Client: The target is a dinitrogenase iron-molybdenum cofactor biosynthesis domain-containing protein from Desulfurococcaceae, and the sequence may be one domain of it. The binder is a minibinder of 86 residues. How does the starting design sit?
Target: MRVALPVAESRGVLYLIPHFGRAGKFAVVEVSDGWRVVEVFDNPGLRLEGRGRAEAIAEALSAREVSTVIVYEVGPGAFSHLKARGFRILGFKEKPKAPVKLETVLEEFEKGGLVELEQPNEEEHG
Starting design: QLLKPATPEEKEKLRKIFRDLMRERRRKKKFRTKEEEEEFRKEQREIRDSFEALVKSVENEEDLKRLRKWVLKQYQKEIKEIEKEN

The two are predicted to dock like this:
């Protein structure tokens, strides 16, 4: 199956970005017996606001046959849009210390350590 | 509506804040073993790399303000936790 994560790259290493819709890029990962990154693409909503941002992201993910996302945190607007489009939204039971490498996130996913979020989990930052 | 762009100058201000936080984080940490020190140094490198990835990815002023708040909250908390461990 395909999952997507909001990411950024430094020195060849991908990191999970804390804010779902504000990442510069998304990684698409094929998960079967193991995992591999099959694409990294620019966030099409990065310069948009609110509903337009969430819709552009959801459309781009759907076009890549992604219906599951893994997040560090997600805000109410993005959560509502993704759920309305039938996405599964996976997160951490307890948020790990950021930054988190993509590899670490996918290892946690493979061993069943992630949970489906039932509500947005973005903290108010002011 | 398009968001106001993040400028290189504002990004550099955030980098300076981050560098000061990382210096303080390192200064406050006391190591019991050489292995603990090496693991901490590896963690510091990863934090710096991930921070640079985050800053490069930010394109608008509002997202930069949110990142600044997050960086301050996250690492001031960590520094306080390190002080308690000492």
């Amino acid at each position: 199956m395909r999952v997507a994560l909001p990411v950024a790259e430094s020195r060849g290493v991908l990191y999970l970005i804390p804010h779902f819709g504000r990442a510069g890029k998304f990684a698409v990962v094929e998960v079967s017996d193991g995992w591999r990154v099959v694409e990294v693409f620019d966030n099409p909503g990065l310069r948009l606001e609110g509903r337009g941002r969430a819709e552009a992201i959801a459309e781009a993910l759907s076009a890549r046959e992604v219906s599951t996302v893994i997040v560090y945190e997600v805000g109410p607007g993005a959560f509502s849009h993704l759920k309305a489009r039938g996405f599964r939204i996976l997160g951490f039971k307890e948020k790990p210390k950021a930054p988190v490498k993509l590899e670490t996130v996918l290892e946690e996913f493979e061993k069943g350590g992630l949970v489906e979020l039932e509500q947005p989990n973005e903290e108010e930052h002011g | 509506q398009l968001l106001k762009p993040a400028t290189p100058e504002e990004k550099e201000k955030l980098r300076k804040i981050f560098r000061d936080l990382m210096r303080e984080r390192r200064r406050k940490k006391k190591f019991r073993t050489k292995e603990e020190e090496e693991e901490f140094r590896k963690e510091q490198r990863e934090i710096r790399d991930s921070f640079e990835a985050l800053v490069k990815s930010v394109e608008n002023e509002e997202d930069l303000k949110r990142l600044r708040k997050w960086v301050l909250k996250q690492y001031q908390k960590e520094i306080k936790e390190i002080e308690k461990e000492n």

Consultant: It lies against the target mainly through its second and third helices. On helix 2, the binder's D49 pairs its charge with the target's R11, S50 touches Y15 and P99, A53 fits against A8 and E9, and L54 rests on I17 and P18. E43 and E46 form salt bridges with the target's K97 and K101. On helix 3, W70 covers P18, H19, A98 and H125, D63 pairs with R22 and R53, and K73 pairs with E123. Near the binder's start, L3 leans on E49. One awkward spot is R25 on helix 1, which sits close to K97, positive beside positive. Poses and rankings alike are computed estimates of interface quality, and no experiment stands behind them.

Client: Trial 1 combines L54Y on helix 2 with E78D on helix 3. What happens?

Consultant: The design ranks far higher, so both mutations are carried forward and this becomes the current lead. L54 touches I17 and P18 of the target; Y54 keeps both and adds a hydrogen bond to H19. E78 only lies against K97, whereas D78 forms a salt bridge with it. A plausible reason is that both changes add a polar or charged interaction without giving up existing contact. Because they arrive together, neither can claim the gain.

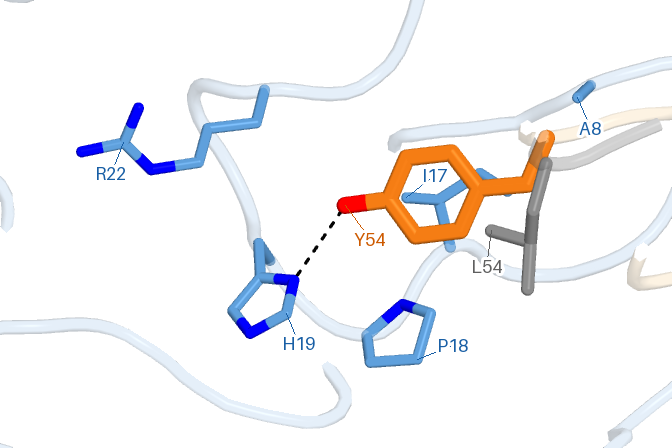
Close-up of L54Y with the target's A8, I17, P18, H19 and R22; the old side chain is gray, the new one orange and the target's residues blue. Dashes in these pictures mark polar contacts in a single prediction; some don't hold up in repeat predictions, and the text doesn't count them.

Client: Trial 2 pairs E43Q with A53M, both on helix 2. One removes a charge, the other enlarges a small side chain. How does it fare?

Consultant: It ranks far lower, and the current lead stands. Before the change, E43 bridges to the target's K97, and A53 nestles against A8, E9 and S10. Afterward the model finds no binding position it trusts, so there are no new contacts to read. Methionine may simply be too large where alanine fits, but the lost charge at 43 could matter too, and the trial can't separate them.

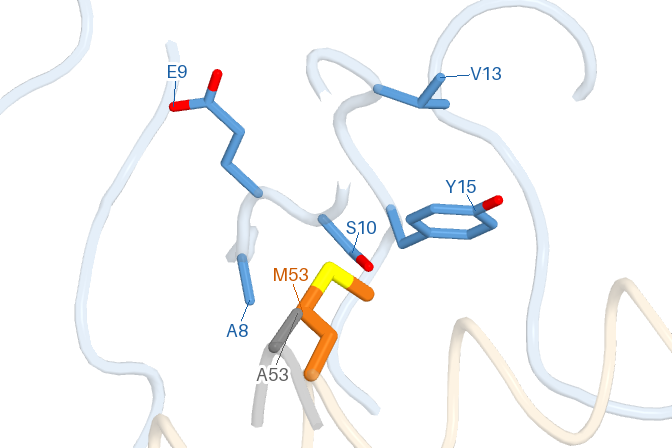
Close-up of A53M with the target's A8, E9, S10, V13 and Y15.

Client: Trial 3 puts leucine back at 54 and changes helix 3 as well: Y54L with R66Y. Where does it land?

Consultant: Lower than the current lead, which is kept. L54 still touches I17 and P18 but loses the hydrogen bond to H19. R66 lies over the target's R22, an uneasy like-charge neighbor, while pairing with E122. Y66 touches more residues, H19, R22, E122 and H125, and hydrogen-bonds to H125. Even so, predicted affinity falls, perhaps because neutral tyrosine can't pair with E122's charge. The share owed to each mutation stays open.

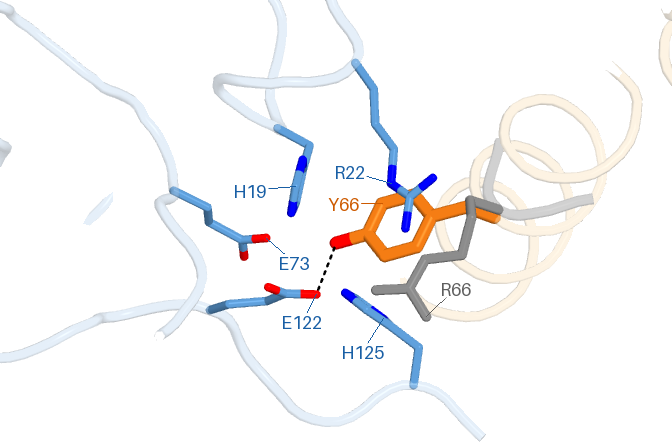
Close-up of R66Y with the target's H19, R22, E73, E122 and H125.

Client: Trial 4 joins L3F, in the loop at the binder's start, with W70N on helix 3. What is the prediction?

Consultant: A large drop in ranking; neither mutation is kept. L3 touches R47, L48 and E49 of the target, but F3 holds on to R47 alone. W70 spreads over P18, H19, A98 and H125, while N70 only grazes H19 and H125. Asparagine is small and polar, so it probably can't replace tryptophan's broad aromatic surface. The change at 3 also costs contact, so the blame may be shared.

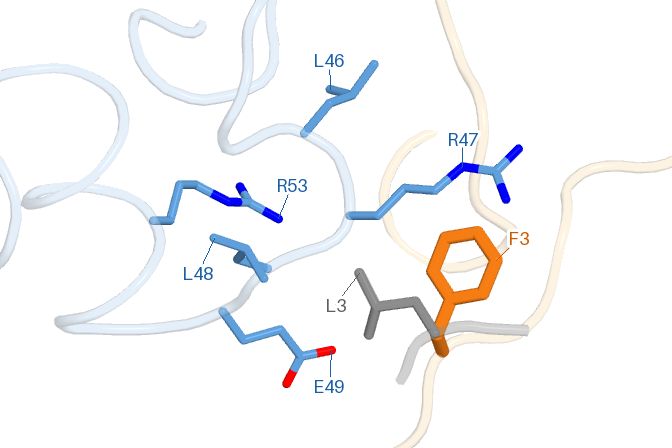
Close-up of L3F with the target's L46, R47, L48, E49 and R53.

Client: Trial 5 is a single mutation on helix 2, D49L, trading a negative charge for a greasy side chain. Does the ranking move?

Consultant: Yes, downward, and D49 stays. In the current lead it forms a salt bridge with the target's R11 and rests on Y15. L49 merely brushes S10 and Y15. Leucine has no charge to offer R11, which is the likeliest reason for the fall. Other contacts go as well: E43 loses its bridge to K97, and E46 no longer lies against K101.

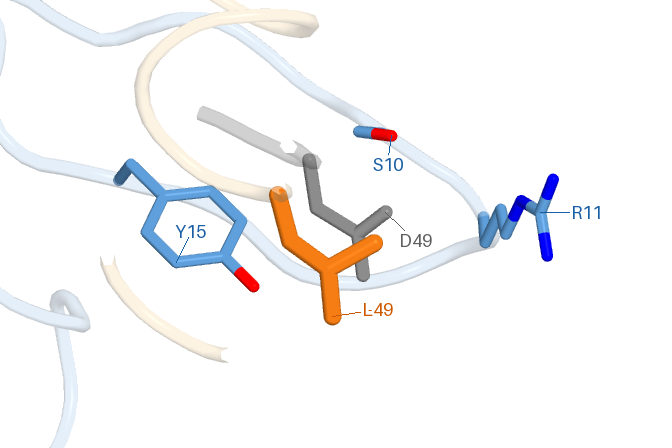
Close-up of D49L with the target's S10, R11 and Y15.

Client: Trial 6 has I47A on helix 2 and N60L in the loop between helices 2 and 3. What do those do?

Consultant: Almost nothing to the ranking: it comes out about level, so the current lead remains. I47 sits on the target's P99, while the smaller A47 just touches A98. N60 uses its side chain to hydrogen-bond to the backbone of L46; L60 gives that up and rests on R47 instead. E43's bridge to K97 disappears here too. Possibly the greasy contact at 60 makes up for what is lost, or perhaps none of these contacts counts for much.

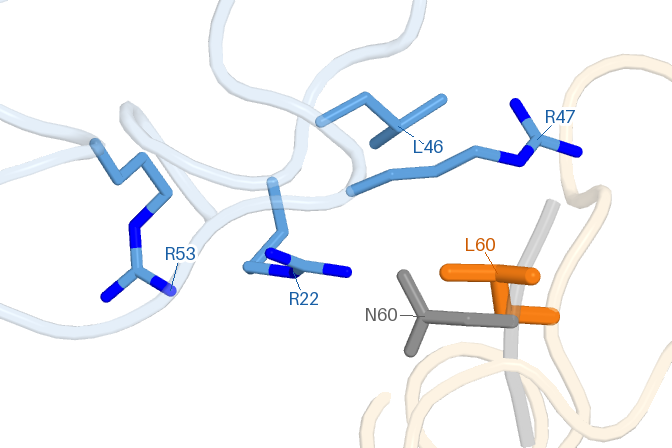
Close-up of N60L with the target's R22, L46, R47 and R53.

Client: Trial 7 takes S50I on helix 2 together with D63Q on helix 3. What is the result?

Consultant: The pair ranks far below the current lead and is dropped. S50 is a small residue touching the target's Y15 and P99. D63 lies against R22 and forms salt bridges with both R22 and R53. With the two mutations in place, the model can't settle on a trustworthy pose. Glutamine is neutral, so losing the pull on two arginines is a reasonable suspect, though the bulkier residue at 50 can't be cleared.

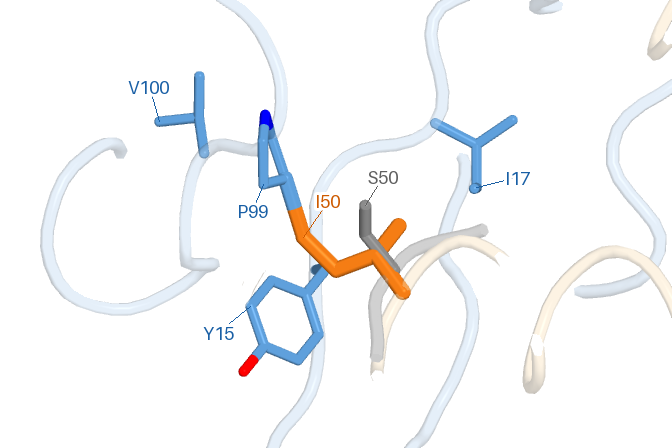
Close-up of S50I with the target's Y15, I17, P99 and V100.

Client: Trial 8 is Q1D at the very start of the chain plus R25E on helix 1, which reverses a charge. Does the flip show in the ranking?

Consultant: It does, as a fall, so R25 and Q1 are retained. On paper the flip looks sensible: R25 sits near the target's positive K97, and E25 does form a salt bridge with it. But E43 loses its own bridge to K97, so the new pairing may replace an old one rather than add to it. L3 also leaves R47, and I47 leaves P99. At position 1, Q1 grazes R47 and D1 grazes E49, a like charge.

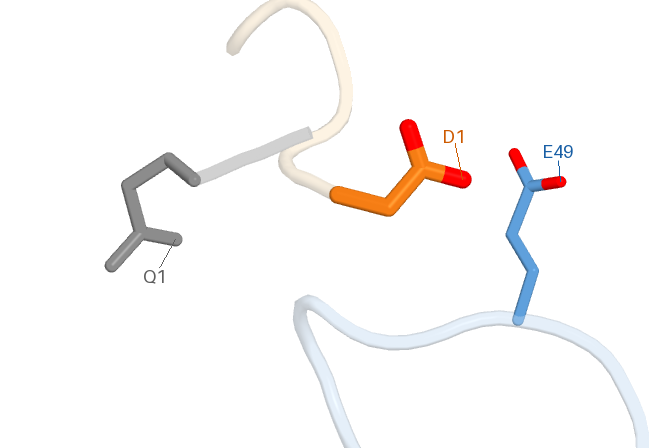
Close-up of Q1D near the target's E49, with the old binder laid onto the new pose.

Client: Trial 9 changes two neighbors in the opening loop, L2F and L3I. All four side chains are greasy. How does it rank?

Consultant: Far lower, and both leucines stay. Position 2 has no lasting contact with the target before or after. Position 3 does: L3 reaches R47, L48 and E49, but I3 keeps only E49. Isoleucine is as greasy as leucine but branches differently, so shape may matter here. Y54 also loses its hydrogen bond to H19, and F2 could be doing harm that the contacts don't show.

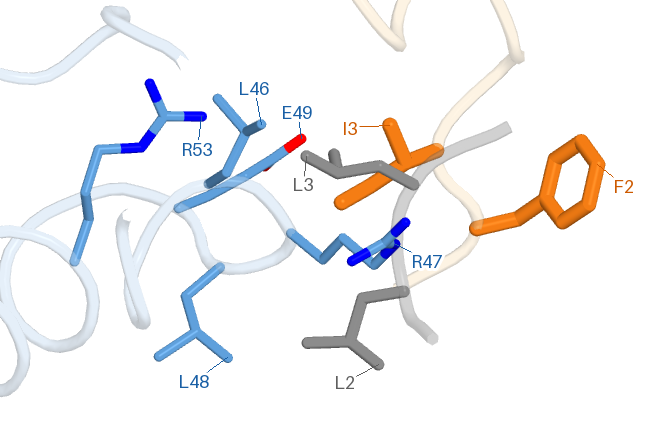
Close-up of L3I and L2F with the target's L46, R47, L48, E49 and R53.

Client: Trial 10 alters adjacent residues on helix 2: D49N and S50M. What comes of it?

Consultant: Predicted affinity falls a long way, and the current lead holds. N49 makes no lasting contact, where D49 pairs with the target's R11 and touches Y15. M50 touches A8, Y15 and I17, whereas S50 touches Y15 and P99. The whole binder also sits differently, so the contacts aren't a like-for-like comparison. Asparagine resembles aspartate in size but lacks its charge, which may loosen the hold on R11. The part played by M50 is unknown.

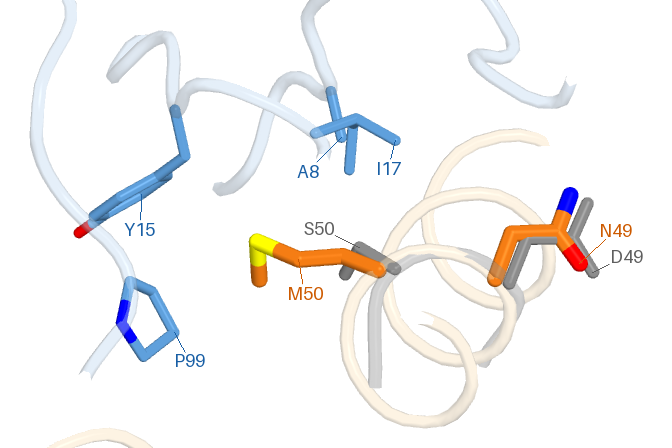
Close-up of S50M and D49N with the target's A8, Y15, I17 and P99, with the old binder laid onto the new pose.

Client: Trial 11 is S57W alone, a very small side chain swapped for the largest, toward the end of helix 2. What does the model say?

Consultant: It ranks the variant far lower, and S57 is kept. Serine here only skims A8, G24 and L46 of the target. With W57, no pose is predicted with confidence. The likely reason is size: a residue that already brushes the target leaves little space for a bulky ring system. As the only mutation in the trial, it accounts for the whole drop.

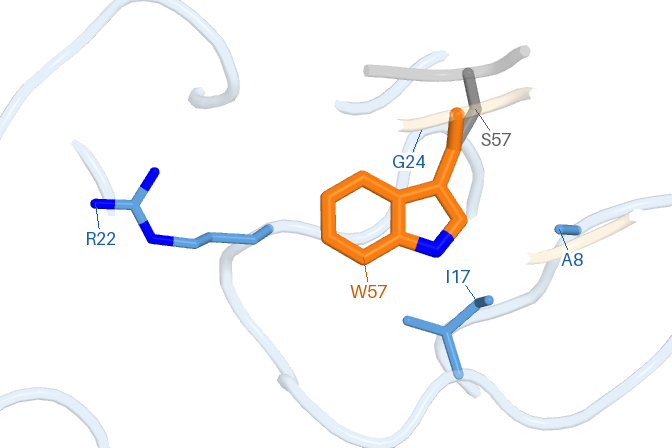
Close-up of S57W with the target's A8, I17, R22 and G24.

Client: Trial 12 places aromatic rings at two positions, D49F on helix 2 and W70Y on helix 3. Is that better or worse?

Consultant: Much worse in the ranking, so D49 and W70 both remain. F49 lies against the target's R11 and Y15, and its backbone hydrogen-bonds to S10, but the salt bridge to R11 is gone. Y70 touches only P18, while W70 also covers H19, A98 and H125. Tyrosine is aromatic but smaller than tryptophan, which may explain the thinner coverage. Y54's hydrogen bond to H19 is lost as well, and the two mutations can't be untangled.

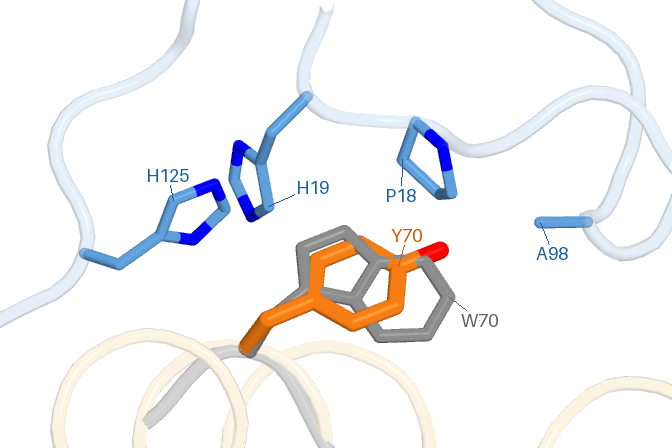
Close-up of W70Y with the target's P18, H19, A98 and H125.

Client: Trial 13 puts a ring at 50 and takes one away at 54, with S50F and Y54L on helix 2. What is the outcome?

Consultant: No real change in rank, so the current lead is left as it is. F50 covers more of the target than S50 does, reaching P18 and A98 as well as Y15 and P99. L54 keeps I17 but gives up P18 and the hydrogen bond to H19. One ring may be standing in for the other. Either way, a large residue at 50 isn't ruled out in every setting. Elsewhere, D63 loses its bridge to R22 and E46 its contact with K101.

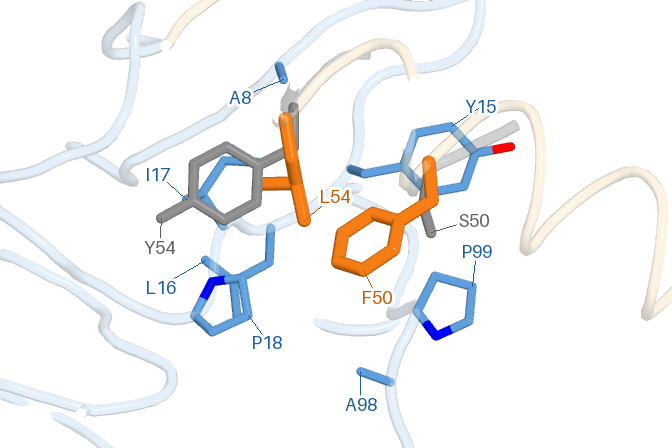
Close-up of S50F and Y54L with the target's A8, Y15, L16, I17, P18, A98 and P99.

Client: Trial 14 is one mutation on helix 3, E81K, which swaps a negative charge for a positive one. Does it count for anything?

Consultant: It ranks higher and becomes the current lead, with K81 carried forward. Neither E81 nor K81 has lasting contact with the target, and the one listed shift at the interface is a loss, K73 no longer resting on H125. The contacts therefore don't explain the gain. An effect within the binder itself is possible, but nothing here shows it.

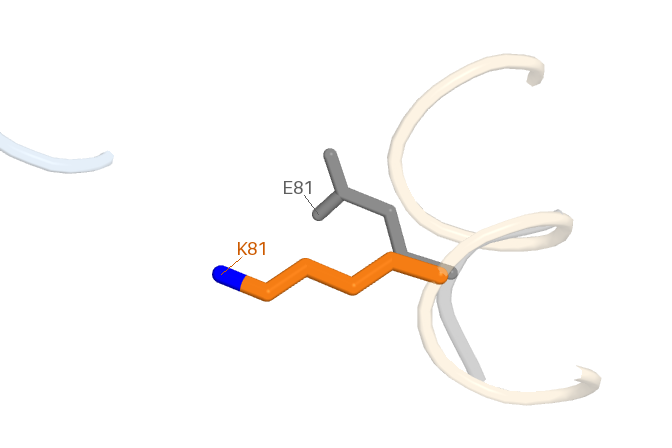
Close-up of E81K, with no target residue close enough to be drawn.

Client: Trial 15 returns to position 1 with Q1N and to helix 2 with I47M. Both look mild. Are they?

Consultant: Not by prediction: the pair ranks far lower and is set aside. M47 rests on the target's P99 just as I47 does. N1 loses the light touch that Q1 has with E49. That is a small change for so large a fall, and the contacts don't account for it. Nor can the trial say which mutation is at fault.

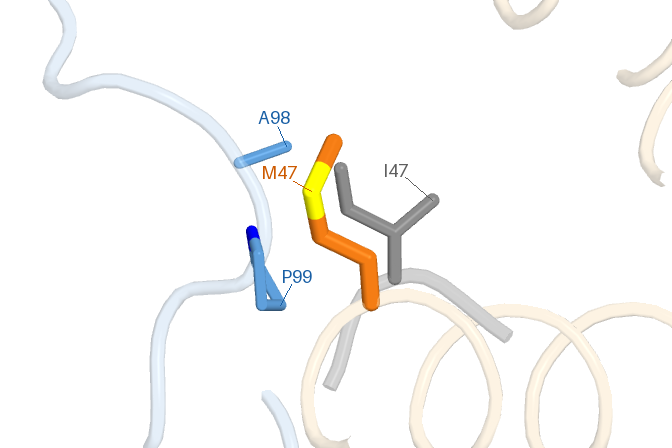
Close-up of I47M with the target's A98 and P99.

Client: Trial 16 combines S50W and A53S, both on helix 2. How does this one place?

Consultant: Far below the current lead, which is unchanged. W50 touches Y15, P18 and P99 of the target, one residue more than S50. S53 meets the same A8, E9 and S10 as A53, and K73 even regains H125. Judged by contacts alone, the interface looks no poorer, so the drop goes unexplained. More contact is evidently no guarantee of a better ranking.

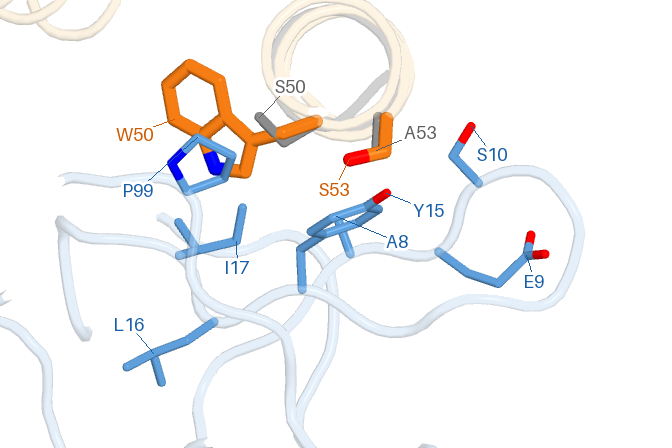
Close-up of A53S and S50W with the target's A8, E9, S10, Y15, L16, I17 and P99.

Client: Trial 17 has Q1L at the chain's start and E62P on helix 3. What is predicted?

Consultant: A steep fall in affinity, so Q1 and E62 are kept. L1 grazes the target's R47 where Q1 grazes E49. E62 brushes R22, and P62 has no lasting contact. Two stronger residues suffer too: D49 leaves Y15, and W70 leaves A98. Proline restricts the backbone, which might disturb how the helices sit, but Q1L comes with it and the cause isn't settled.

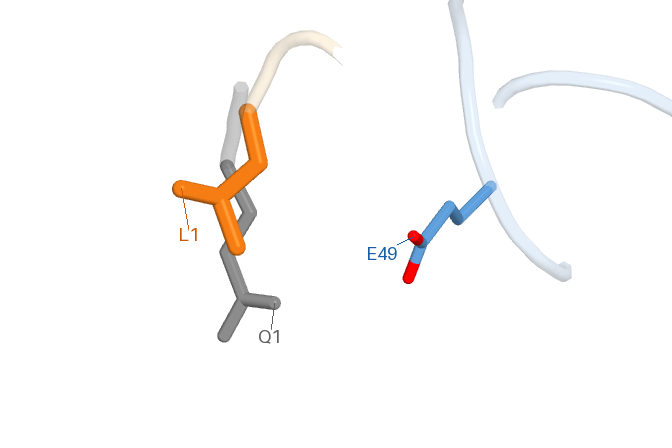
Close-up of Q1L with the target's E49.

Client: Trial 18 changes two charges on helix 3, K65E and Q76K. Which way does it go?

Consultant: Upward: the design ranks higher, both mutations are carried forward, and this is now the current lead. None of the side chains, old or new, has lasting contact with the target, and no contact elsewhere is noted as changing. As with E81K, the interface offers no explanation, and the two mutations can't be credited separately.

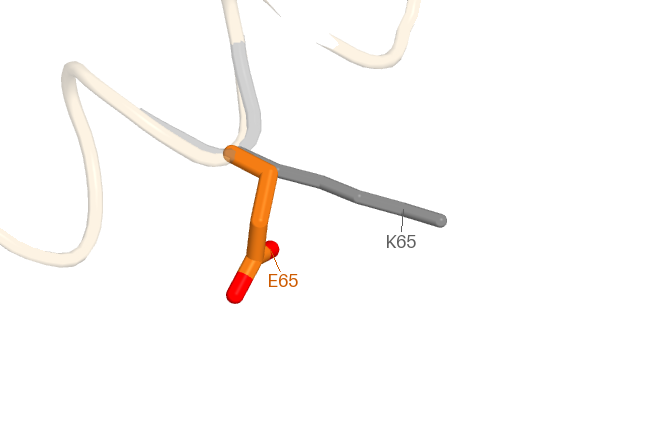
Close-up of K65E, with no target residue close enough to be drawn.

Client: Trial 19 is S50G on its own, which strips helix 2 of a side chain at that point. What follows?

Consultant: The variant ranks far lower, and S50 stays. G50 only skims Y15 and P99 of the target, where S50 sits firmly on both. Some contacts appear elsewhere, including a hydrogen bond from the binder's Y75 to the backbone of A98, but L3 loses L48 and N60 loses its hydrogen bond to the backbone of L46. Glycine makes a helix more flexible, a likely reason for the fall.

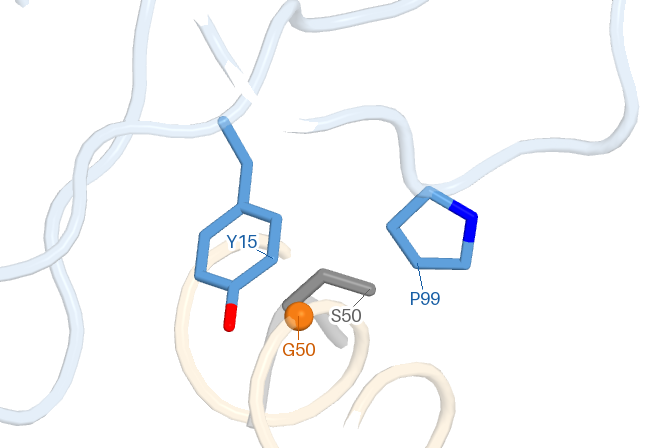
Close-up of S50G with the target's Y15 and P99.

Client: Which design comes out on top, and what does it carry?

Consultant: The lead from trial 18 is the overall best, and it ranks far higher than the starting design. It carries L54Y, E78D, E81K, K65E and Q76K.
Final design: QLLKPATPEEKEKLRKIFRDLMRERRRKKKFRTKEEEEEFRKEQREIRDSFEAYVKSVENEEDLERLRKWVLKQYKKDIKKIEKEN

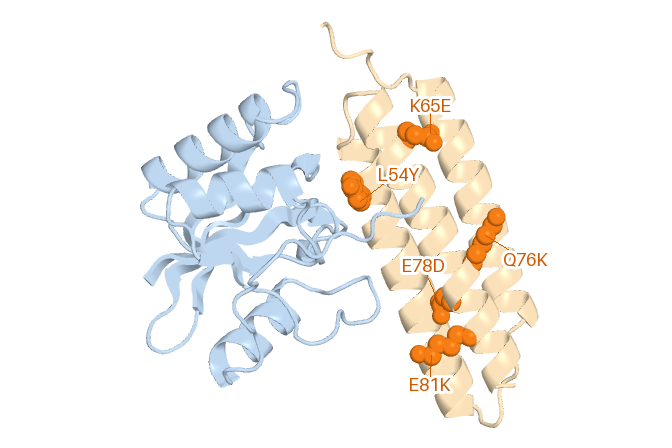
The whole final complex, target pale blue and binder pale orange, with the side chains that differ from the start as orange spheres.

Client: What, then, does this target want from a binder?

Consultant: The predictions favor charge matched to charge. The clearest case is D49 facing the target's R11: leucine alone there lowers the ranking, and asparagine and phenylalanine, each tested with a partner, do no better. D63 facing R22 and R53 fits the same idea, as does R66 near E122, though both were changed only in company. The positive K97 and K101 suit acids such as E43, D78 and E46. Yet E43's bridge vanishes in trial 6 with little effect, and adding an acid at 25 doesn't help.

The predictions also favor a broad aromatic residue at 70, over P18, H19, A98 and H125, and leucine at 3, beside R47, L48 and E49. Their replacements always came in pairs, so the support is suggestive. Tyrosine at 54 suits I17, P18 and H19, but leucine matches it when phenylalanine sits at 50.

Position 50, against Y15 and P99, needs a side chain: glycine alone is strongly disfavored. Serine serves well and phenylalanine can be tolerated, while isoleucine, methionine and tryptophan all appear in poorly ranked pairs. Alanine is the safe choice at 53, by A8, E9 and S10, and tryptophan at 57 is best avoided. Positions 47 and 60 seem more forgiving, since alanine and leucine there together leave the ranking level, though methionine at 47 appears in a poor pair.

Finally, the charge changes at 65, 76 and 81 raise the ranking without touching the target. They are worth keeping on the strength of the predictions, but they teach nothing certain about the interface.